# Reshaping a minibinder against LIM domain only protein 3

The surface this binder covers is a long stretch of LIM domain only protein 3, made of exposed β-strands, the loops between them and a few helical patches. The binder, a 92-residue minibinder, lays its own strands along it. None of these designs has been made or assayed, so every structure and binding effect is a prediction.

Target sequence: MLSVQPKGKQKGCAGCNRKIKDRYLLKALDKYWHEDCLKCACCDCRLGEVGSTLYTKANLILCRRDYLRLFGTTGNCAACSKLIPAFEMVMRARDNVYHLDCFACQLCNQRFCVGDKFFLKNNMILCQTDYEEGLMKEGYAPQVR

Starting binder sequence: MVEFELQYLVPRDDDDDDDEEYEFYQALFSIELDDEATEAELLEKIKEVVREYFAERGVDEDSADADVILMDGDEPYRFFLKDITVIEREPV

Here is the predicted structure of the unmutated complex.
Amino acid sequence: MLSVQPKGKQKGCAGCNRKIKDRYLLKALDKYWHEDCLKCACCDCRLGEVGSTLYTKANLILCRRDYLRLFGTTGNCAACSKLIPAFEMVMRARDNVYHLDCFACQLCNQRFCVGDKFFLKNNMILCQTDYEEGLMKEGYAPQVR
Amino acid sequence: MVEFELQYLVPRDDDDDDDEEYEFYQALFSIELDDEATEAELLEKIKEVVREYFAERGVDEDSADADVILMDGDEPYRFFLKDITVIEREPV
Repeated sequence: MLSVQPKGKQKGCAGCNRKIKDRYLLKALDKYWHEDCLKCACCDCRLGEVGSTLYTKANLILCRRDYLRLFGTTGNCAACSKLIPAFEMVMRARDNVYHLDCFACQLCNQRFCVGDKFFLKNNMILCQTDYEEGLMKEGYAPQVR
Repeated sequence: MVEFELQYLVPRDDDDDDDEEYEFYQALFSIELDDEATEAELLEKIKEVVREYFAERGVDEDSADADVILMDGDEPYRFFLKDITVIEREPV
């Protein structure tokens, strides 16, 4: 139904849309919540306690466990096509994810140092050198010969 | 002491061609927290450190794809800063 985002001094719960009259409330996502209304969308656990956090993605409010389960493995590495485990470090570029060892120029396999430029062309990661050489071979470089 | 690595990409701009240009960056940080610090206190400190780091370098926090990798424990624990929110409990 209608989800109203109350503002101001009347503290309405973003979860149930009712006024919060409890002794305590939770504040998260620029909204106010009953302690029982801020729950993980997957497991229904209460997210609110002093010193806790929540995760959001794809319009879901999640606990850490379900966030990592659903989004911690972001699919297959765009370079090697193998599944990336939930706990493995990844690099992202646009909508693609990569193993750290696969985040390199896909033509020469050179890794990138801090401050290096890289290019996405036809969904391939290229270092600047190979990108520029590819343009010259295609005859589309702005400064050909 | 808690150590973490920040990895992030800065897009160069919105050129009209088909190709996208990025700059890759990483930085390592050490922060000191009480052994009894909560998860929210750790993450607030990480966000503070990263925000200051981005401000010093002129990086727009909202446009950078930033990963934080915690090195506490047997396996790295990673998250994206824009996905996580601290929950505050307040008296009504």

All mutations are in the binder. Each variant is compared with the parent sequence, the best design up to that point.

## E39D and R78F

Binder Glu39 grazes target Gly51, Thr53, Tyr55 and Arg64, while binder Arg78 hydrogen-bonds to the backbone of target Val90. What do a shorter acid and an aromatic ring do?

Predicted affinity is essentially unchanged, and the parent stays. Asp39 only brushes Gly51, and Phe78 lies against target Phe87, Glu88 and Met89. New packing may offset the lost hydrogen bond.

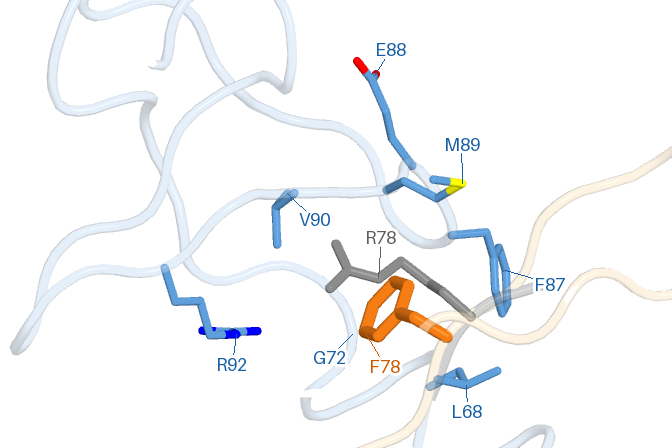
R78F near target Phe87, Glu88, Met89 and Val90, with the old side chain gray, the new one orange and target residues blue. The close-ups each come from a single predicted structure, whose polar contacts are dashed; the text follows the consensus of the predictions, so the two can differ.

## Y22D

Binder Tyr22 pairs its backbone with target Phe118 and packs on that residue and Leu120. How does a small acid compare?

The two are level in silico, so tyrosine remains. Asp22 forms a salt bridge with target Arg94, which may compensate for the lost packing and strand pairing.

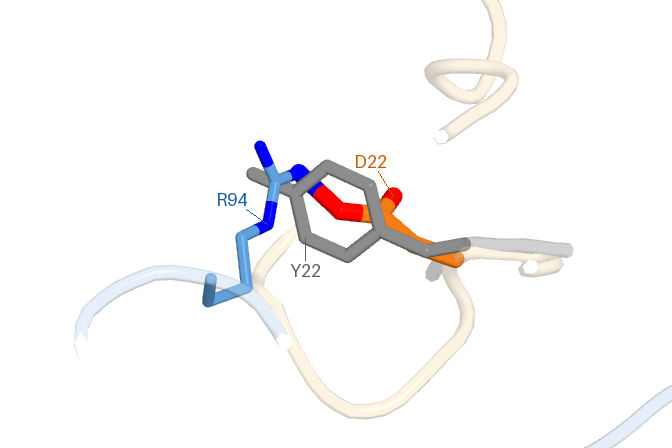
Y22D beside target Arg94, with the old binder laid onto the new pose.

## E39N and A40H

In the binder's helix, Glu39 touches the target lightly, and Ala40 sits against target Gly51 with a backbone hydrogen bond. What follows from asparagine and histidine here?

The variant underperforms in silico and is dropped. It has no reliable modelled placement. Histidine may be too bulky for so close an approach, though the mutations are not separated.

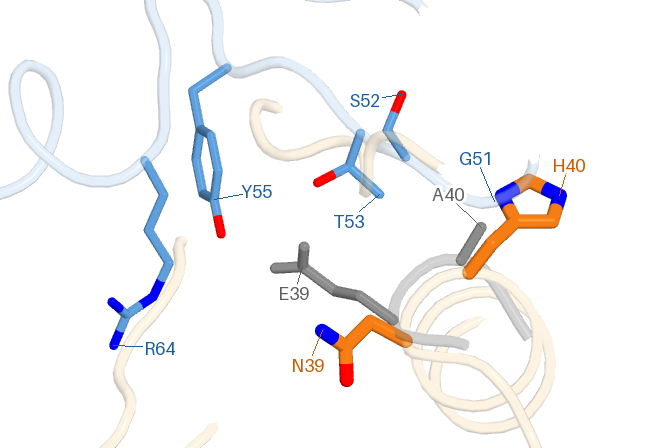
E39N and A40H near target Gly51, Ser52 and Thr53, with the variant laid onto the earlier pose.

## R12L, T38M, D83G and I84F

Binder Arg12 has no steady partner, Thr38 touches target Gly51, and Ile84 packs on target Thr53 and Tyr55. Binder Asp83 pairs with the target's Thr56 backbone, forms a salt bridge with Lys57 and hydrogen-bonds to Tyr67. How does replacing all four play out?

The set is predicted to weaken binding, and the complex cannot be modelled with confidence. Glycine cannot make the aspartate's side-chain bonds, which is one possible cause among several.

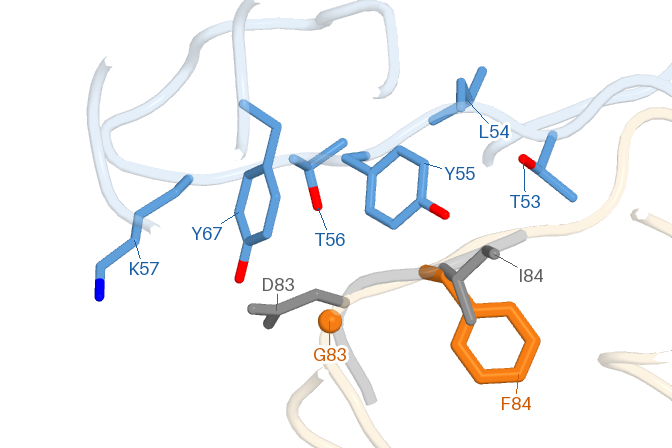
D83G and I84F near target Thr53, Tyr55, Lys57 and Tyr67.

## D83P

Binder Asp83 engages target Thr56 through its backbone, and Lys57 and Tyr67 through its side chain. What does proline alone do?

Predicted affinity decreases, and the binder's position becomes uncertain. Proline lacks both a carboxylate and a backbone NH. Together with the glycine variant, this suggests that the aspartate's polar network helps seat the binder.

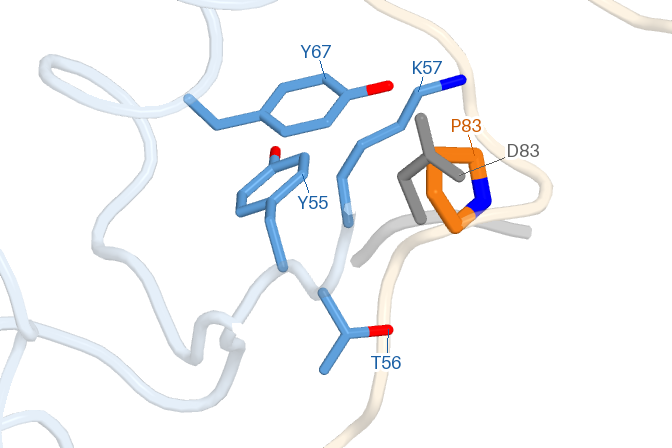
D83P near target Thr56, Lys57 and Tyr67.

## I69M

Binder Ile69, on a strand, packs against target Met89. What happens with a longer, unbranched side chain?

This variant comes out far ahead in the prediction and becomes the parent sequence. Met69 itself only skims Met89, so its own contacts do not explain the gain. Elsewhere, binder Phe79 now packs on target Tyr55, and the backbones of binder Glu39 and Phe80 bond to target Gly51 and Tyr67. Flexible methionine may let the whole binder settle more closely.

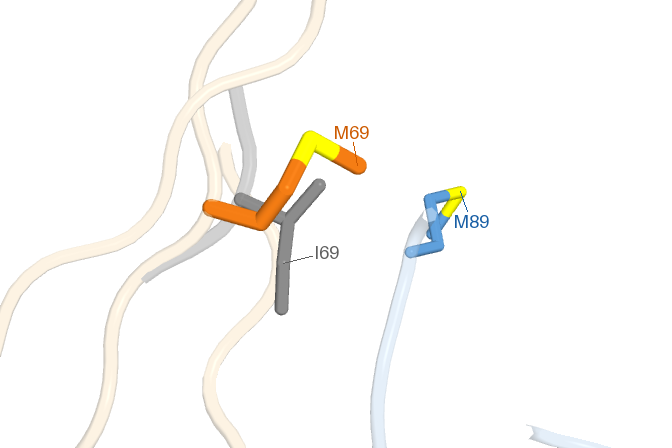
I69M beside target Met89.

## E21V, Q26V, A55E and E90V

Binder Glu21 forms a salt bridge with target Lys117 and touches Phe119. Binder Gln26 grazes target Val114, Ala55 has no steady contact, and Glu90 pairs with target Leu25 while resting on Lys27. How do three valines and a glutamate fare?

Predicted affinity increases, and all four are carried forward. Val21 packs on target Lys121 and Tyr131, Val26 on Phe112, and Val90 on Leu25, whose backbone it still holds. Glu55 stays off the interface. Valine suits both strands and nonpolar neighbours, a plausible reason, but no single mutation can claim the credit.

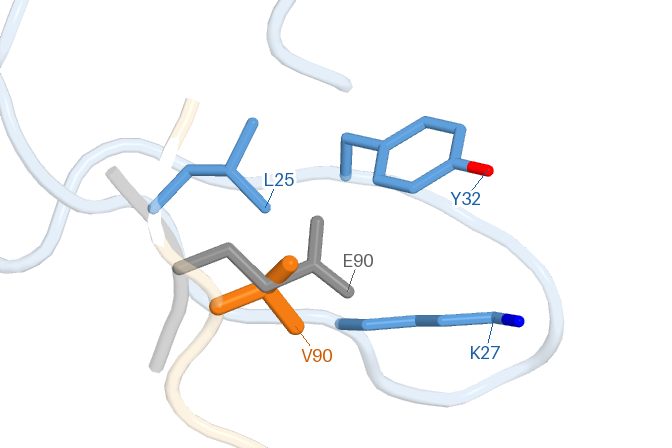
E90V near target Leu25, Lys27 and Tyr32.

## R12E, Y22E, F24W and M69I

In this parent, binder Arg12 rests on target Phe119 near the like-charged Lys117, and Tyr22 touches target Arg94 and pairs with Leu120. Binder Phe24 nestles among target Arg92, Ala93, Phe103, Phe112, Phe118 and Leu120, and Met69 packs on target Met89. What is the combined effect?

The variant is far inferior by the score. Glu22 gains a salt bridge with Arg94 and Ile69 still meets Met89, but Glu12 loses contact and Trp24 retains only Phe118. Reduced packing at 24 and the return to isoleucine are both likely contributors.

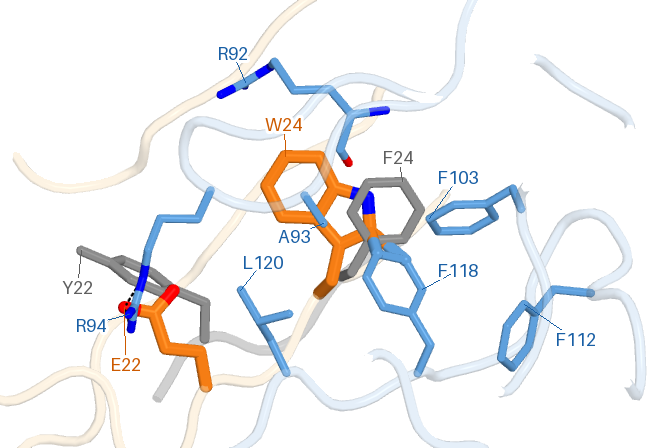
F24W and Y22E near target Arg94, Phe103, Phe112, Phe118 and Leu120.

## E20P and L43R

The backbone of binder Glu20 hydrogen-bonds to target Asn122, and binder Leu43 lightly touches target Thr53. What do proline and arginine bring?

They are predicted to weaken binding greatly. Pro20 merely brushes target Leu120 and Lys121, Arg43 finds no steady partner, and neighbouring binder Asp19 also lets go of Asn122. Proline may disrupt backbone pairing, although the arginine could share the blame.

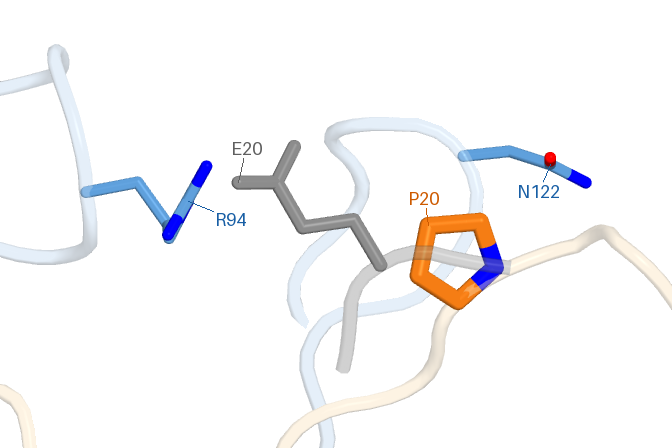
E20P near target Arg94 and Asn122.

## Q7I, Y22E, F24W and M69I

Binder Gln7 hydrogen-bonds to the backbones of target Val90 and Arg92 and packs on Met91. Binder Tyr22 meets target Arg94 and Leu120, Phe24 sits in the aromatic cluster, and Met69 touches target Met89. How does this combination compare?

It falls far behind in the prediction, with no trustworthy docked arrangement. Isoleucine cannot make glutamine's side-chain bonds, but the other three mutations also appeared in an earlier poor variant, so its share is unknown.

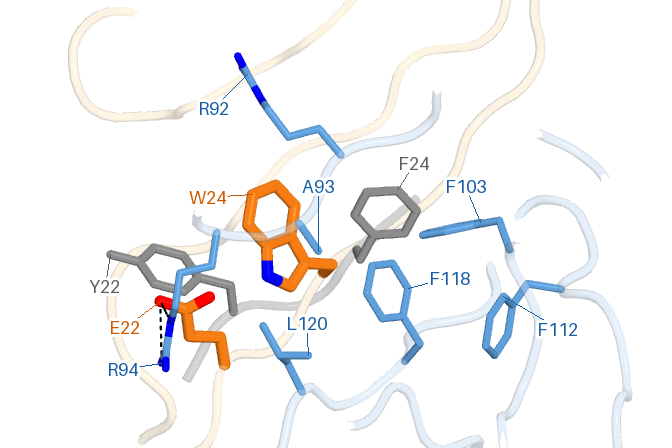
F24W and Y22E near target Arg92, Arg94, Phe103 and Phe118.

## A27Y and L33V

Neither binder Ala27 nor Leu33 has a steady target contact. Do these positions matter?

The variant underperforms in silico and is set aside. Neither new residue engages the target, yet binder Leu28, Glu39 and Asp72 lose contacts with target Val114, Thr53 and Arg64, respectively. The effect is probably indirect, perhaps through the binder's own packing.

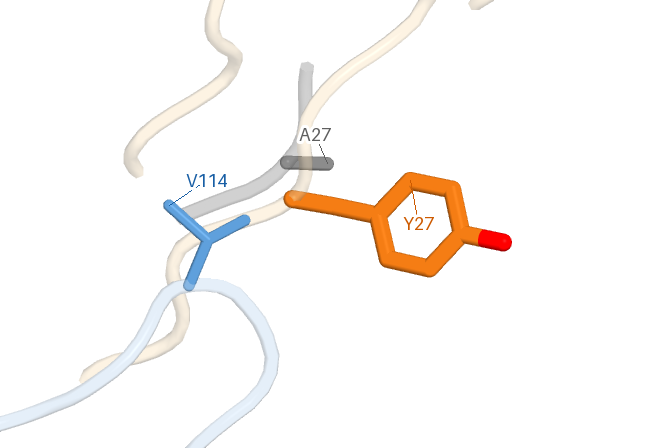
A27Y near target Val114.

## F24W

Binder Phe24 pairs with target Phe118 and packs among Phe103, Phe112 and Leu120. What does a larger ring do on its own?

Predicted affinity decreases, so phenylalanine stays. Trp24 packs on target Met91, Leu100, Phe103, Cys113, Val114 and Phe118, but its backbone now pairs with Gly115, and binder Gln7 loses its bond to target Arg92. Tryptophan seems unable to keep both the packing and the strand alignment that phenylalanine has.

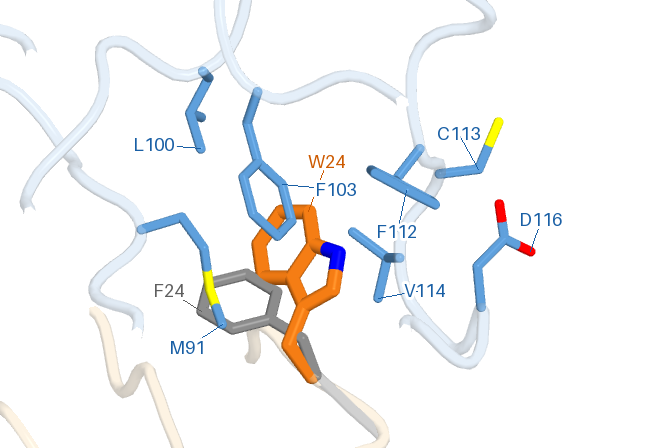
F24W near target Met91, Leu100, Phe103 and Phe112, with the old binder laid onto the new pose.

## V68I and R78Q

Binder Val68 has no steady contact, and binder Arg78 now lies near the positively charged target Arg92. What comes of isoleucine and glutamine?

The pair outperforms in silico and enters the parent sequence. Gln78 hydrogen-bonds to the backbone of target Val90, while Ile68 stays off the interface. Relief of charge repulsion is plausible, since the earlier neutral swap to phenylalanine came before this clash appeared. Ile68 may also help from within.

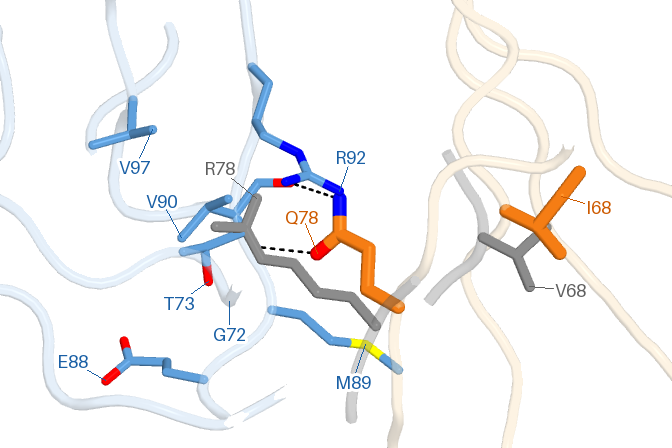
R78Q and V68I, shown with target Met89, Val90 and Arg92.

## I84M and V92Q

Binder Ile84 packs on target Thr53 and Tyr55. The binder's terminal Val92 lies along target Asp22 to Leu25, pairing with Arg23. How do methionine and glutamine compare?

The prediction is roughly a tie, and the parent is kept. Met84 preserves the same packing. Gln92 keeps the pairing and trades some packing for hydrogen bonds to the target's Ile20 and Asp22 backbones, apparently an even exchange.

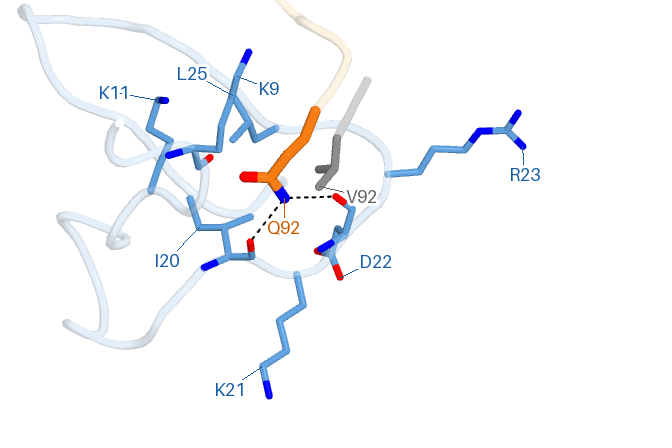
V92Q near target Ile20, Asp22, Arg23 and Leu25.

## D16N, L28I, D83P and I87A

Binder Asp16 has no steady partner, Leu28 touches target Val114, and Asp83 holds target Thr56, Lys57 and Tyr67. Binder Ile87 fills a pocket lined by target Leu26, Leu38, Leu47 and Leu54. What do these mutations do together?

Predicted affinity drops sharply, and no dependable complex emerges. D83P is already unfavourable alone, and alanine would leave the leucine pocket largely empty, probably adding to the loss.

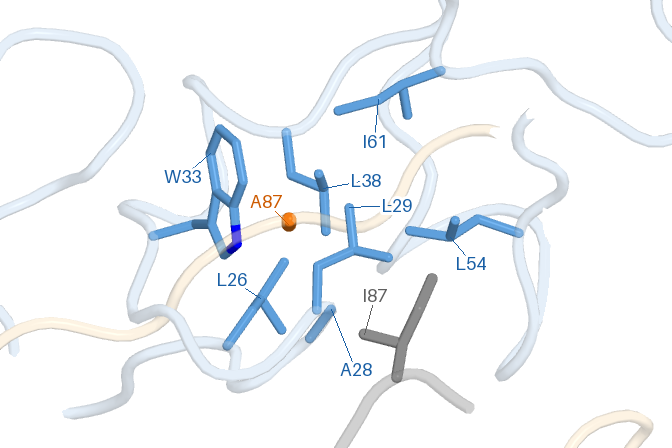
I87A near target Leu26, Leu38 and Leu54, with the variant laid onto the earlier pose.

## Y77L and Q78N

Binder Tyr77 packs on target Arg64, and Gln78 bonds to the backbone of target Val90. What changes with smaller side chains?

By the score, very little, and the parent stands. Leu77 packs on target Arg64 and Leu68, while Asn78 touches Thr73 instead of Val90. This suggests that neutrality at 78 matters more than that particular hydrogen bond.

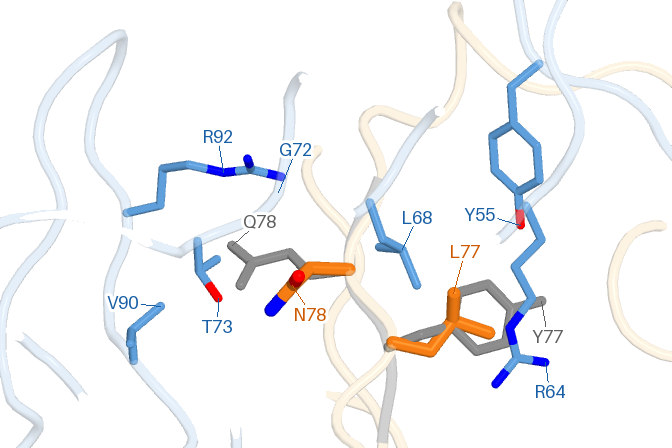
Q78N and Y77L near target Arg64, Leu68, Thr73 and Val90.

## R12M, A27V, L43E and F79M

Binder Arg12 rests on target Phe119 near Lys117, and Ala27 grazes target Val114. Binder Leu43 packs on target Thr53, and Phe79 on target Tyr55 and Tyr67. Where does this variant land?

It is far inferior by the score. Met12 and Glu43 keep their packing partners, but Val27 and Met79 have no steady ones. Binder Phe80 and Asp72 also lose their bonds to target Tyr67 and Arg64. The missing ring at 79 is a likely cause, though it is not isolated.

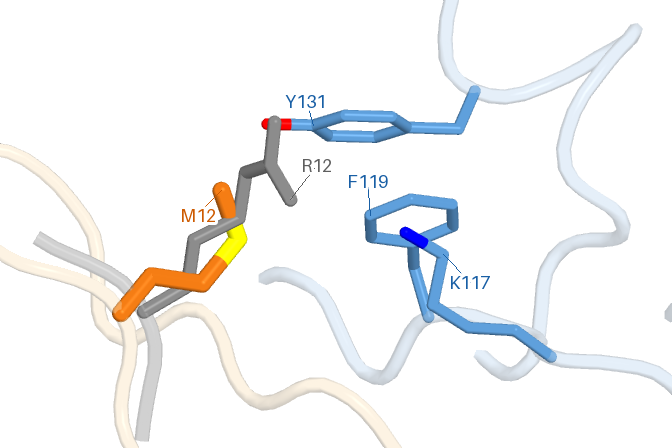
R12M near target Lys117, Phe119 and Tyr131.

## V26T and V90F

Binder Val26 packs on target Phe112, and Val90 pairs with and packs on target Leu25. What do a hydroxyl and a ring contribute?

Predicted affinity holds steady, so both valines remain. The old contacts survive, Thr26 adds a bond to the target's Gly115 backbone, and Phe90 also reaches target Lys27. Both positions appear tolerant.

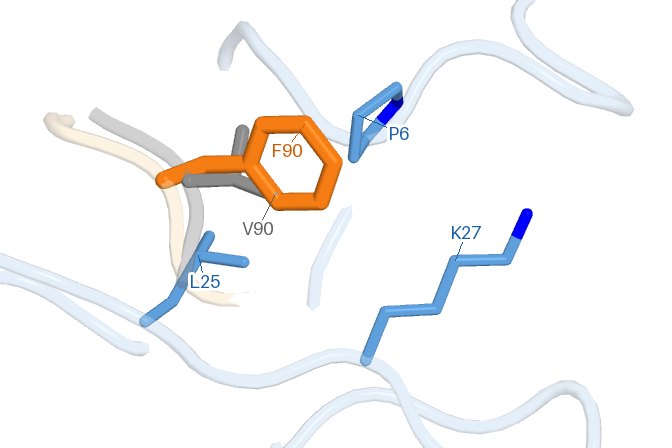
V90F near target Pro6, Leu25 and Lys27.

## V21M

Binder Val21 packs on target Lys121 and Tyr131. How does a longer hydrophobic residue fare?

It comes out behind in the prediction. Met21 packs on target Phe119 instead, and binder Glu20 and Tyr22 pair with target Leu120 and Phe118, as in the starting design. As with F24W, the strand slips, suggesting that valine helps hold the preferred alignment.

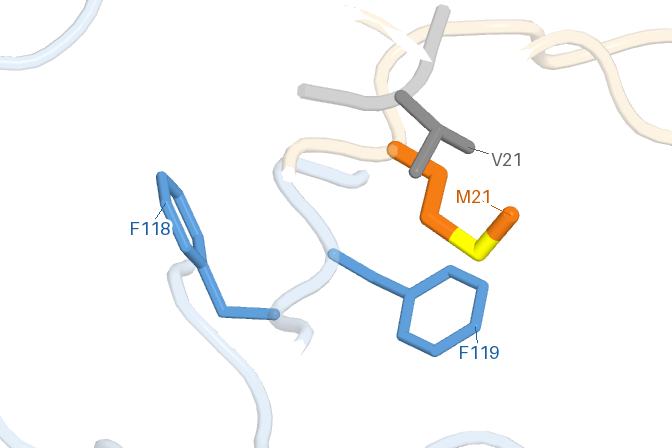
V21M near target Phe118 and Phe119, with the old binder laid onto the new pose.

## What the target wants from a binder

The best design carries E21V, Q26V, A55E, V68I, I69M, R78Q and E90V. It is far superior to the start by the score, and its interface is modelled with confidence.

Final binder sequence: MVEFELQYLVPRDDDDDDDEVYEFYVALFSIELDDEATEAELLEKIKEVVREYFEERGVDEDSADADIMLMDGDEPYQFFLKDITVIERVPV

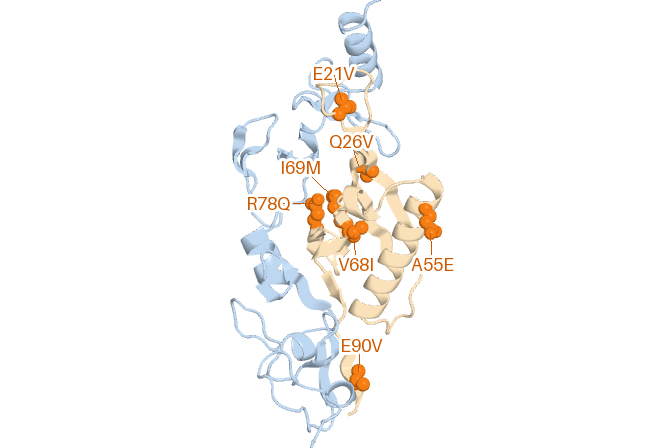
The whole final complex, with the target pale blue, the binder pale orange and side chains that differ from the start as orange spheres.

The predictions favor backbone pairing along the target strands around Leu25, Leu54 and Phe118, supported by well-fitted side chains. The clearest preferences, each tested alone, are binder Met69 by target Met89 and Leu100, Phe24 among the target's phenylalanines, Val21 against target Lys121 and Tyr131, and Asp83 at target Lys57 and Tyr67.

Grouped mutations give weaker support for binder Ile87 in the leucine pocket, an aromatic residue at 79 against the target's tyrosines, a small one at 40, and a neutral one at 78 near target Arg92. Binder positions 26, 77, 84, 90 and 92 appear more forgiving.

The predictions argue against proline at binder positions 20 and 83, and against larger residues at 21 and 24 that can shift the strand. Extra contacts do not guarantee higher predicted affinity, and even residues away from the interface need care.